Tuning a nanobody against a fungal UBC domain

The target is a UBC core domain-containing protein from Dikarya, possibly just one domain of it: MTYWNGTILGPPHSNHANRIYSLSIECGPNYPDEPPKIKFISRVNLPCVDVNTGEVKPTEFHTLRDWKRSYTMETILLELRKEMALPANKKLGQPKEGTTF

The starting nanobody is: DVQLVESGGGLVQAGGSLRLSCAASGFTIHNYIMYWGRQAPGKGREWVSGIDGGSDETAYASSVKGRFTISRDNAKNTLYLQMNNLKPEDTALYYCAKQPIGPRRFDNYWGQGTQVTVSS

Co-folded model of the target and the binder:
Amino acid sequence: MTYWNGTILGPPHSNHANRIYSLSIECGPNYPDEPPKIKFISRVNLPCVDVNTGEVKPTEFHTLRDWKRSYTMETILLELRKEMALPANKKLGQPKEGTTF
Amino acid sequence: DVQLVESGGGLVQAGGSLRLSCAASGFTIHNYIMYWGRQAPGKGREWVSGIDGGSDETAYASSVKGRFTISRDNAKNTLYLQMNNLKPEDTALYYCAKQPIGPRRFDNYWGQGTQVTVSS
């Protein structure tokens, strides 16, 4: 069981912009054959992220739902940033900057 | 090989200013989101600022907004952090990162950094 830190700069032209998000990434013993568990530490309003825990829900995030062992940590972070920029998500109201789950 | 070398730290009085540099080699900083982080003695690491190479979007931790400015010089492949109105709580080892992903349990996984000490 290995924990990693990850960081995302919120994309421009979104309500996530100008924010730095910290994430925890948990690699179990079967990684990379199985996806890691991903949790936002910084509060975020994003449909694929559990509102109470900050966990990225695998069934709601295509990178985890359709996991391939060739995906990297960079893949995960880039695809999460793209989720923030989706038209349906980019204008969602966001929690107070700097708060955590 | 990829290398990031931080410099510009030192001892400064509260209210003073410093400019940190991060010289990059082995990659072009324009193509990445670049970050400054810091670690105070006996404390966890925190991210201070980031800059998107493509859009020039920036972000700052609330503790440094209005006092610190991140910038870059693509011709010199160098990232900067201008720190103004420094406070004793800004005392930390400062480091830069190209994509800050690393094992949580490692204290020094982004190199040596540059020390900033702010005396009251």

The site centers on target strands carrying Trp4, Asn5, Thr7, Leu9 and Ile20, flanked by the Asn18 loop and a helix bearing Arg81. Residues are numbered sequentially along each chain, not by an antibody scheme. Every structure and every effect on binding here is a computer prediction, not a measurement. Each mutant is built on the best design so far, called the template, and compared with it.

1. The first mutant combines G50R, D52E, G102S and R105S. The binder's Asp52 forms a salt bridge with target Arg81, both glycines graze the strands, and Arg105 has no steady partner. Predicted affinity falls sharply, and no reliable pose emerges. One possibility is that a long side chain at position 50 cannot fit beside target Leu9 and Ile20.

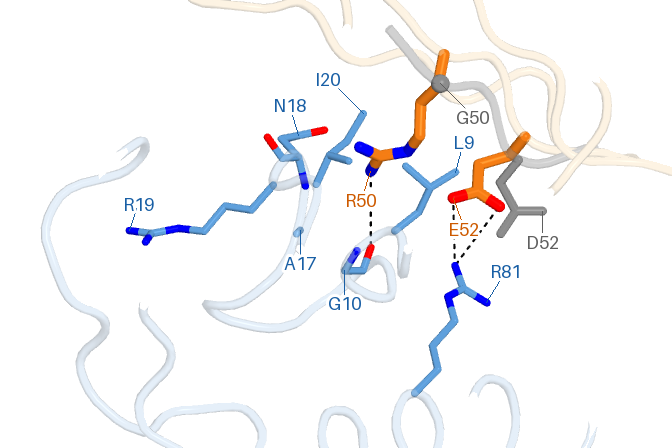
G50R and D52E near target Leu9, Ile20 and Arg81, with old side chains gray, new ones orange and target residues blue. Dashes in these pictures mark polar contacts in a single prediction; the description keeps to bonds found in a majority of the models.

2. D52L replaces the partner of target Arg81, while F106V alters a CDR3 residue without lasting contacts. The pair is expected to hurt badly. The complex becomes uncertain, perhaps because nothing compensates for the lost salt bridge.

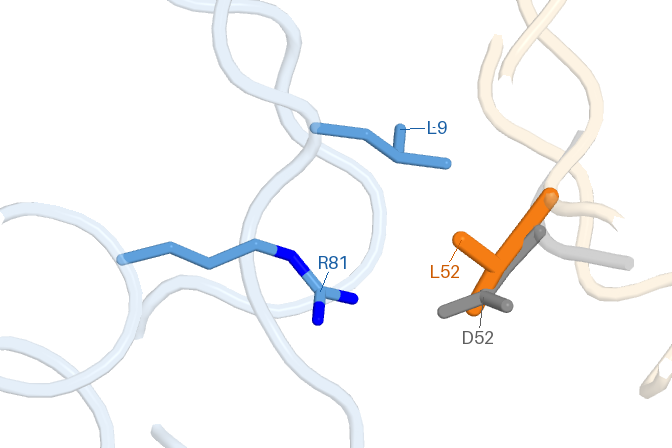
D52L beside target Leu9 and Arg81.

3. Here D52L comes with Y35L, A59D and Y109S. The binder's Tyr35 rests on target Thr7 and hydrogen-bonds to the Leu9 backbone, Ala59 lies against target Asn18, Arg19 and Ile20, and Tyr109 is unengaged. This mutant is predicted to bind far worse, with no dependable placement. Forcing a charge into the snug position 59 may contribute.

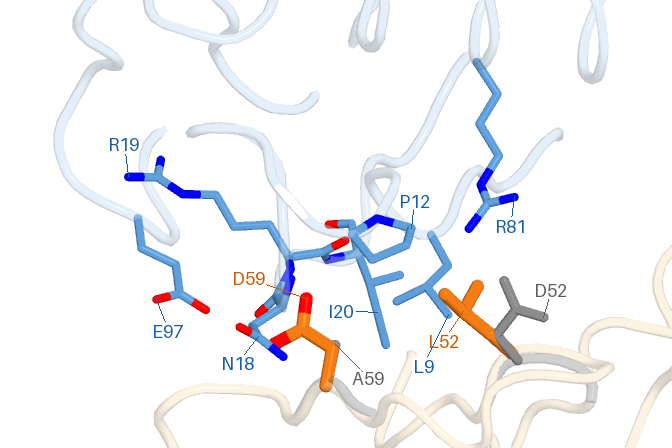
A59D and D52L laid onto the template's pose, near target Asn18, Arg19, Ile20 and Arg81.

4. I33P, G50Q, S55T and R104F span all three CDRs. Ile33 contacts target Leu9 and Arg81, Gly50 and Ser55 touch only lightly, and Arg104 hydrogen-bonds to target Tyr3, Asn5 and Ser24. The mutant comes out far behind in the prediction and lacks a convincing pose. Phenylalanine cannot make arginine's side-chain hydrogen bonds, and proline may distort CDR1.

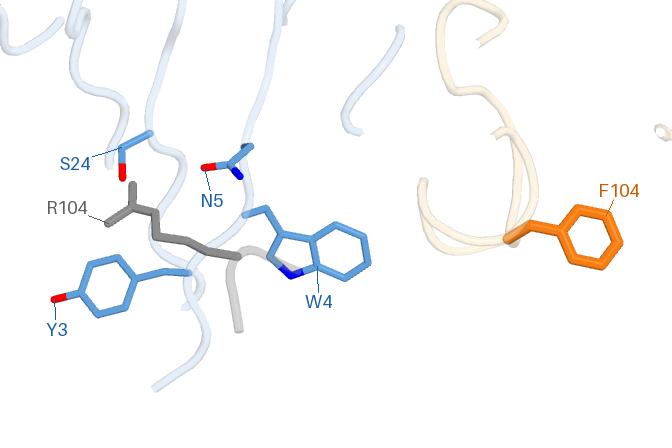
R104F laid onto the template's pose, with target Tyr3, Trp4, Asn5 and Ser24.

5. P100N and P103Y replace two CDR3 prolines, of which only Pro103 has a steady contact, with target Trp4. Predicted affinity is about unchanged. Asn100 brushes target Asn5, Gly6 and Glu74, and Tyr103 finds no partner, suggesting that neither ring is essential in this template, which is retained.

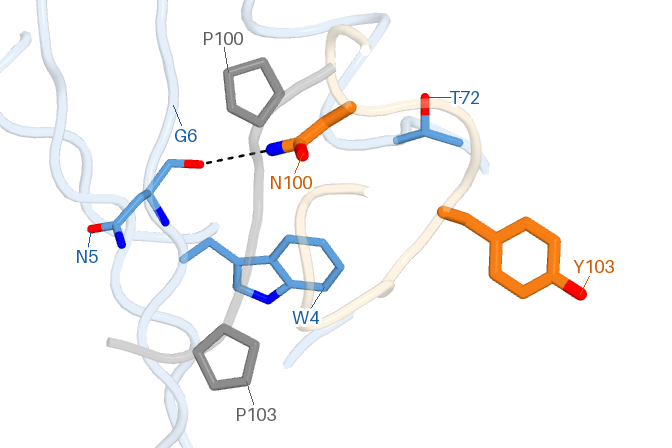
P100N and P103Y near target Trp4, Asn5 and Gly6, with the old binder laid onto the new pose.

6. This mutant carries I33Q, Y35L, G102A and R105S. Ile33 and Tyr35 together cover target Thr7, Leu9 and Arg81, while Gly102 and Arg105 make little or no contact. The set is expected to enhance affinity and becomes the template. Gln33 stays against target Leu9, Leu35 skims Thr7 and Ile20, and Ala102 grazes Trp4. The binder's Glu57 loses several contacts, but Trp47 reaches target Ile20, Ala59 reaches Leu9, and Tyr60 makes a backbone hydrogen bond with Asn18. A smaller residue at 35 may let these neighbors settle, though no single change can be credited.

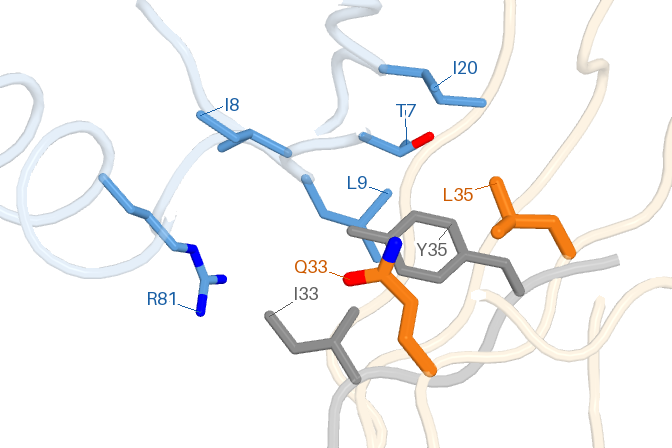
Y35L and I33Q facing target Thr7, Leu9, Ile20 and Arg81.

7. Next come H30S, L35Y, D52S and A102P. His30 has no partner, Leu35 and Ala102 touch the strands lightly, and Asp52 pairs with target Arg81. Predicted affinity drops steeply. Tyr35 hydrogen-bonds to target Thr7 and meets Leu9 and Ile20, while the binder's Glu57 takes over the salt bridge. However, the recent gains at Ala59 and Tyr60 vanish, so tyrosine may make its contacts at its neighbors' expense.

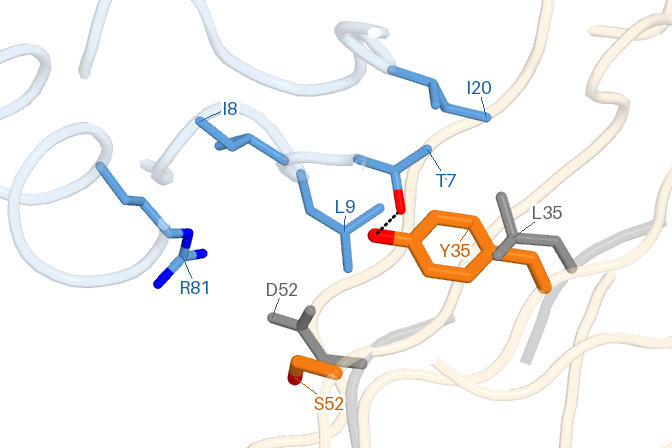
L35Y and D52S with target Thr7, Leu9, Ile20 and Arg81.

8. L35Y, at the light contact with target Thr7 and Ile20, now accompanies S105R and N108Q, at two unengaged positions. The mutant is predicted to bind much worse. Of the new residues only Tyr35 meets the target, at Thr7 and Leu9, and the binder's Tyr60 again loses its backbone bond to target Asn18. That strengthens the suspicion that tyrosine is too bulky here.

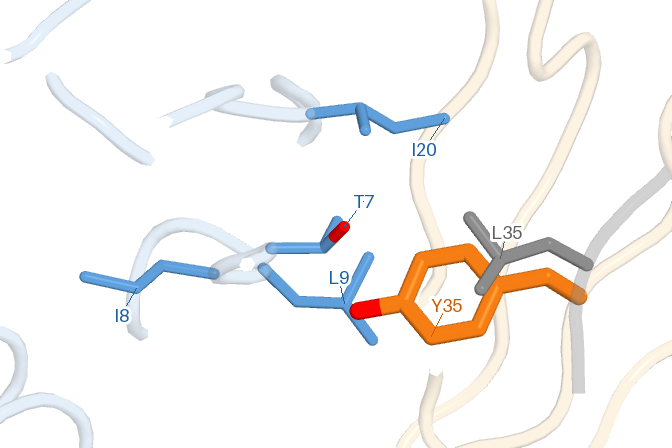
L35Y against target Thr7, Ile8, Leu9 and Ile20.

9. H30K, D52L and F106V replace the aspartate paired with target Arg81 and two residues lacking steady contacts. Predicted affinity rises, and all three enter the template. Leu52 lies against target Leu9, a natural hydrophobic match, while the binder's Glu57 bridges to Arg81. Lys30 and Val106 remain unengaged. D52L and F106V fared badly in mutant 2, so their effect appears to depend on the surrounding sequence.

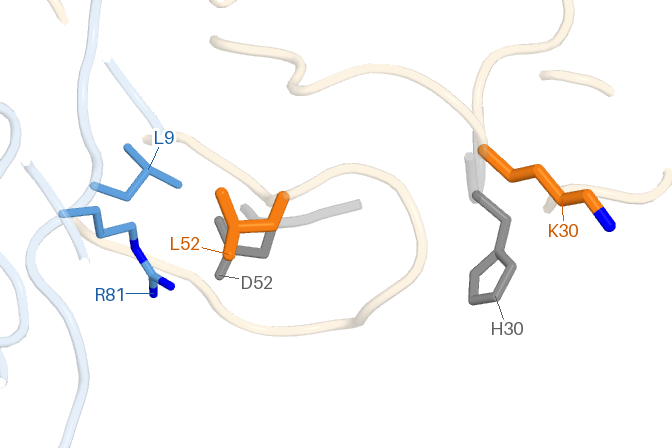
D52L and H30K, shown with target Leu9 and Arg81.

10. Q33I, L35Y, P100N and A102P all lie along the target strand. In the current template, Gln33 and Pro100 hydrogen-bond to the backbone of target Thr7, Leu35 rests on that residue, and Ala102 pairs its backbone with target Asn5. The changes are expected to reduce affinity greatly, leaving no trustworthy pose. Lost hydrogen bonds are a plausible cause, since isoleucine has no polar side chain and proline no backbone NH.

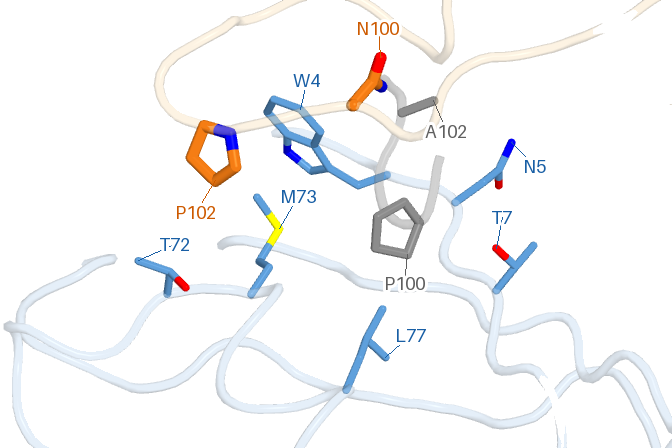
A102P and P100N laid onto the template's pose, near target Trp4, Asn5, Thr7 and Leu77.

11. Q33T and A102S alter the residues bonded to target Thr7 and Asn5, while I29F and V106F alter unengaged ones. The mutant lands far behind in the prediction. Thr33 merely grazes target Leu9, Ser102 lies against Trp4, and neither phenylalanine finds a partner. The binder's Ile101 also leaves target Met73 and Leu77. Threonine is probably too short to reach the backbone as glutamine does.

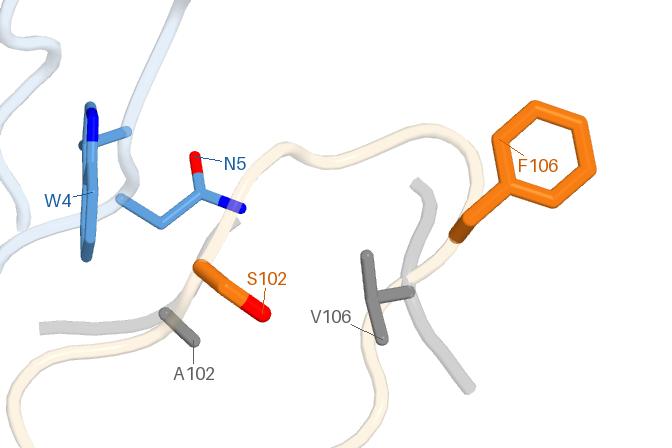
A102S and V106F with target Trp4 and Asn5.

12. Q33S and R104L replace two long polar side chains, with Gln33 bonding to target Thr7 and Arg104 to target Tyr3, Trp4, Asn5 and Ser24. Predicted affinity plunges, and the binder cannot be placed reliably. Serine lacks the reach and leucine the polar groups, so either could be responsible.

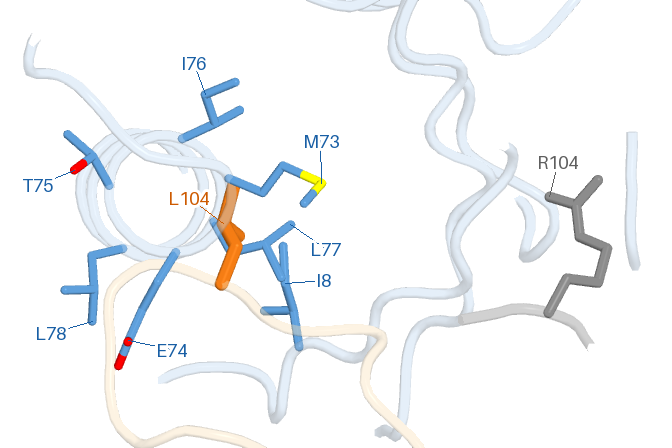
R104L laid onto the template's pose, with target Ile8, Met73, Glu74 and Leu77.

13. L52H, A102G and P103Q change residues that contact target Leu9, Asn5 and Trp4, respectively. The mutant is predicted to bind worse. Gly102 keeps the backbone bond, but His52 turns to target Arg81 and Gln103 to Thr2. Giving up hydrophobic contact with Leu9 and Trp4 is the likely cost.

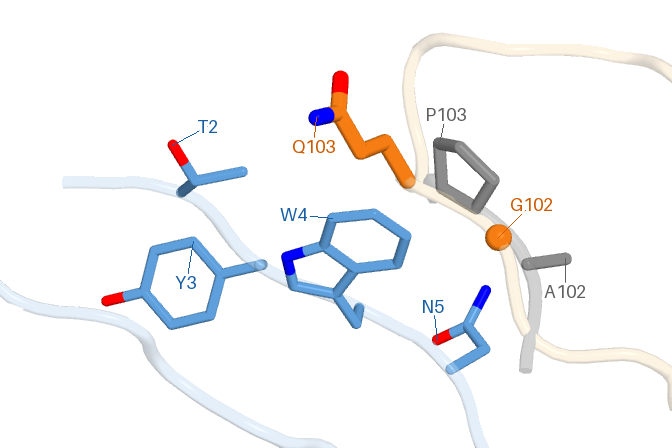
P103Q and A102G beside target Thr2, Tyr3, Trp4 and Asn5.

14. Q33S, L52Y and A59L alter the glutamine bonded to target Thr7 and two residues on Leu9, with Ala59 also meeting target Asn18 and Arg19. The combination is expected to hurt severely. No clear pose results, possibly because larger side chains crowd CDR2 while serine forfeits the hydrogen bond.

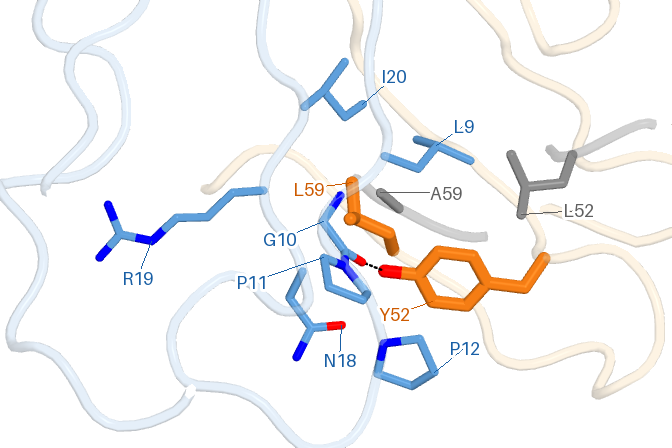
A59L and L52Y near target Leu9, Pro12, Asn18 and Arg19.

15. Q33I, L35Y and P100I replace three residues gathered around target Thr7, with Pro100 also touching Leu77. Predicted binding is far weaker, with no credible pose. Mutant 10 shares Q33I and L35Y, which casts suspicion on that pair, although both mutants also lose Pro100.

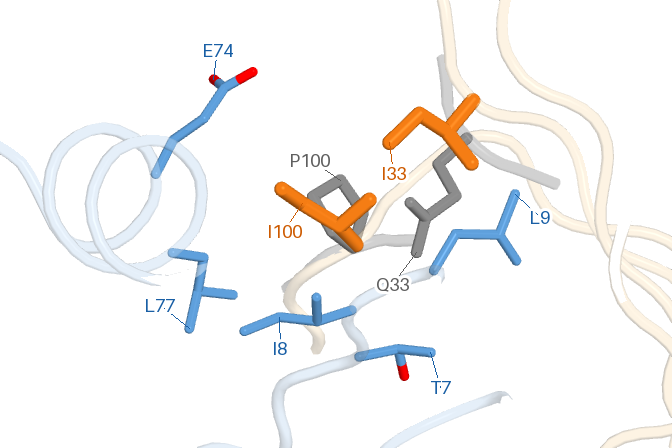
P100I and Q33I with target Thr7, Leu9, Glu74 and Leu77.

16. P100L replaces the proline on target Thr7 and Leu77, and S105R restores arginine at an unengaged position. This mutant comes out ahead in the prediction and becomes the template. The pose shifts: Leu100 has no steady partner, Arg105 lies against target Trp4, and Pro103 moves to Thr72. The binder's Trp47 and Ser62 gain hydrogen bonds to target Ser22 and Glu97, while Gln33 leaves Leu9. Losing proline may let CDR3 rearrange, but other replacements at 100 brought no gain in their mutants, so the particular combination probably matters.

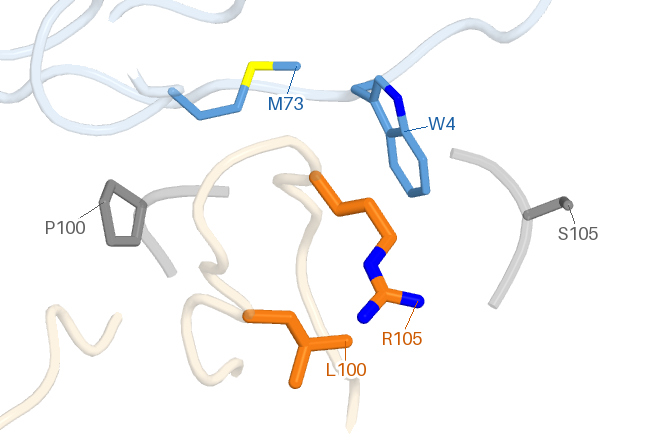
P100L and S105R near target Trp4 and Met73, with the old binder laid onto the new pose.

Mutant 16 is the best design overall, with a confidently modelled interface and much better predicted binding than the start. It keeps H30K, I33Q, Y35L, D52L, P100L, G102A and F106V, with position 105 back to arginine.

Its sequence is: DVQLVESGGGLVQAGGSLRLSCAASGFTIKNYQMLWGRQAPGKGREWVSGILGGSDETAYASSVKGRFTISRDNAKNTLYLQMNNLKPEDTALYYCAKQLIAPRRVDNYWGQGTQVTVSS

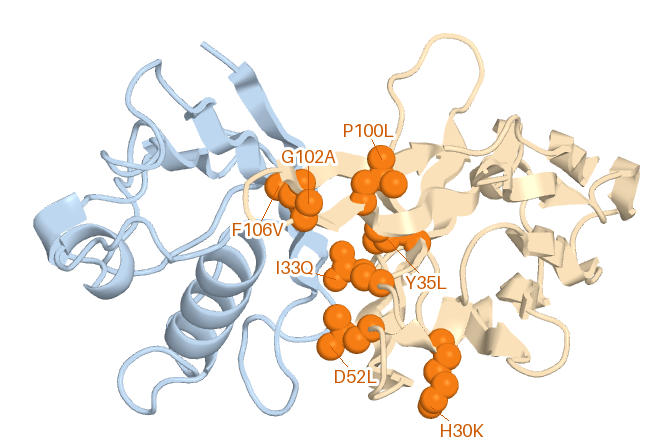
The whole final complex, with the target pale blue, the binder pale orange and side chains that differ from the start as orange spheres.

Against this target, the predictions favor modest hydrophobic side chains on the strands, surrounded by hydrogen bonds. The binder's Leu35 covers target Thr7, Leu52 and a small Ala59 cover Leu9, and Trp47 covers Ile20. A long polar Gln33 reaches the target's Thr7 backbone, an acidic Glu57 pairs with Arg81, and Ser62 bonds to Glu97.

In the favored pose, CDR3 spans strand and helix. The binder's Arg105 rests on target Trp4, Val106 and Asp107 bond to Asn5, and Asn108 bonds to Thr7, while Ile101 and Pro103 meet Glu74 and Met73. Arg104 now lies on target Tyr31 and Pro32, near the like charge of Arg69, so its earlier hydrogen bonds appear specific to the earlier pose.

The predictions disfavor bulky or charged residues at 50 and 59, shortening Gln33, returning tyrosine to 35, proline at 102 and hydrophobic replacements for Arg104. Each was tried only alongside other changes, so these are tendencies to test again whenever the template changes.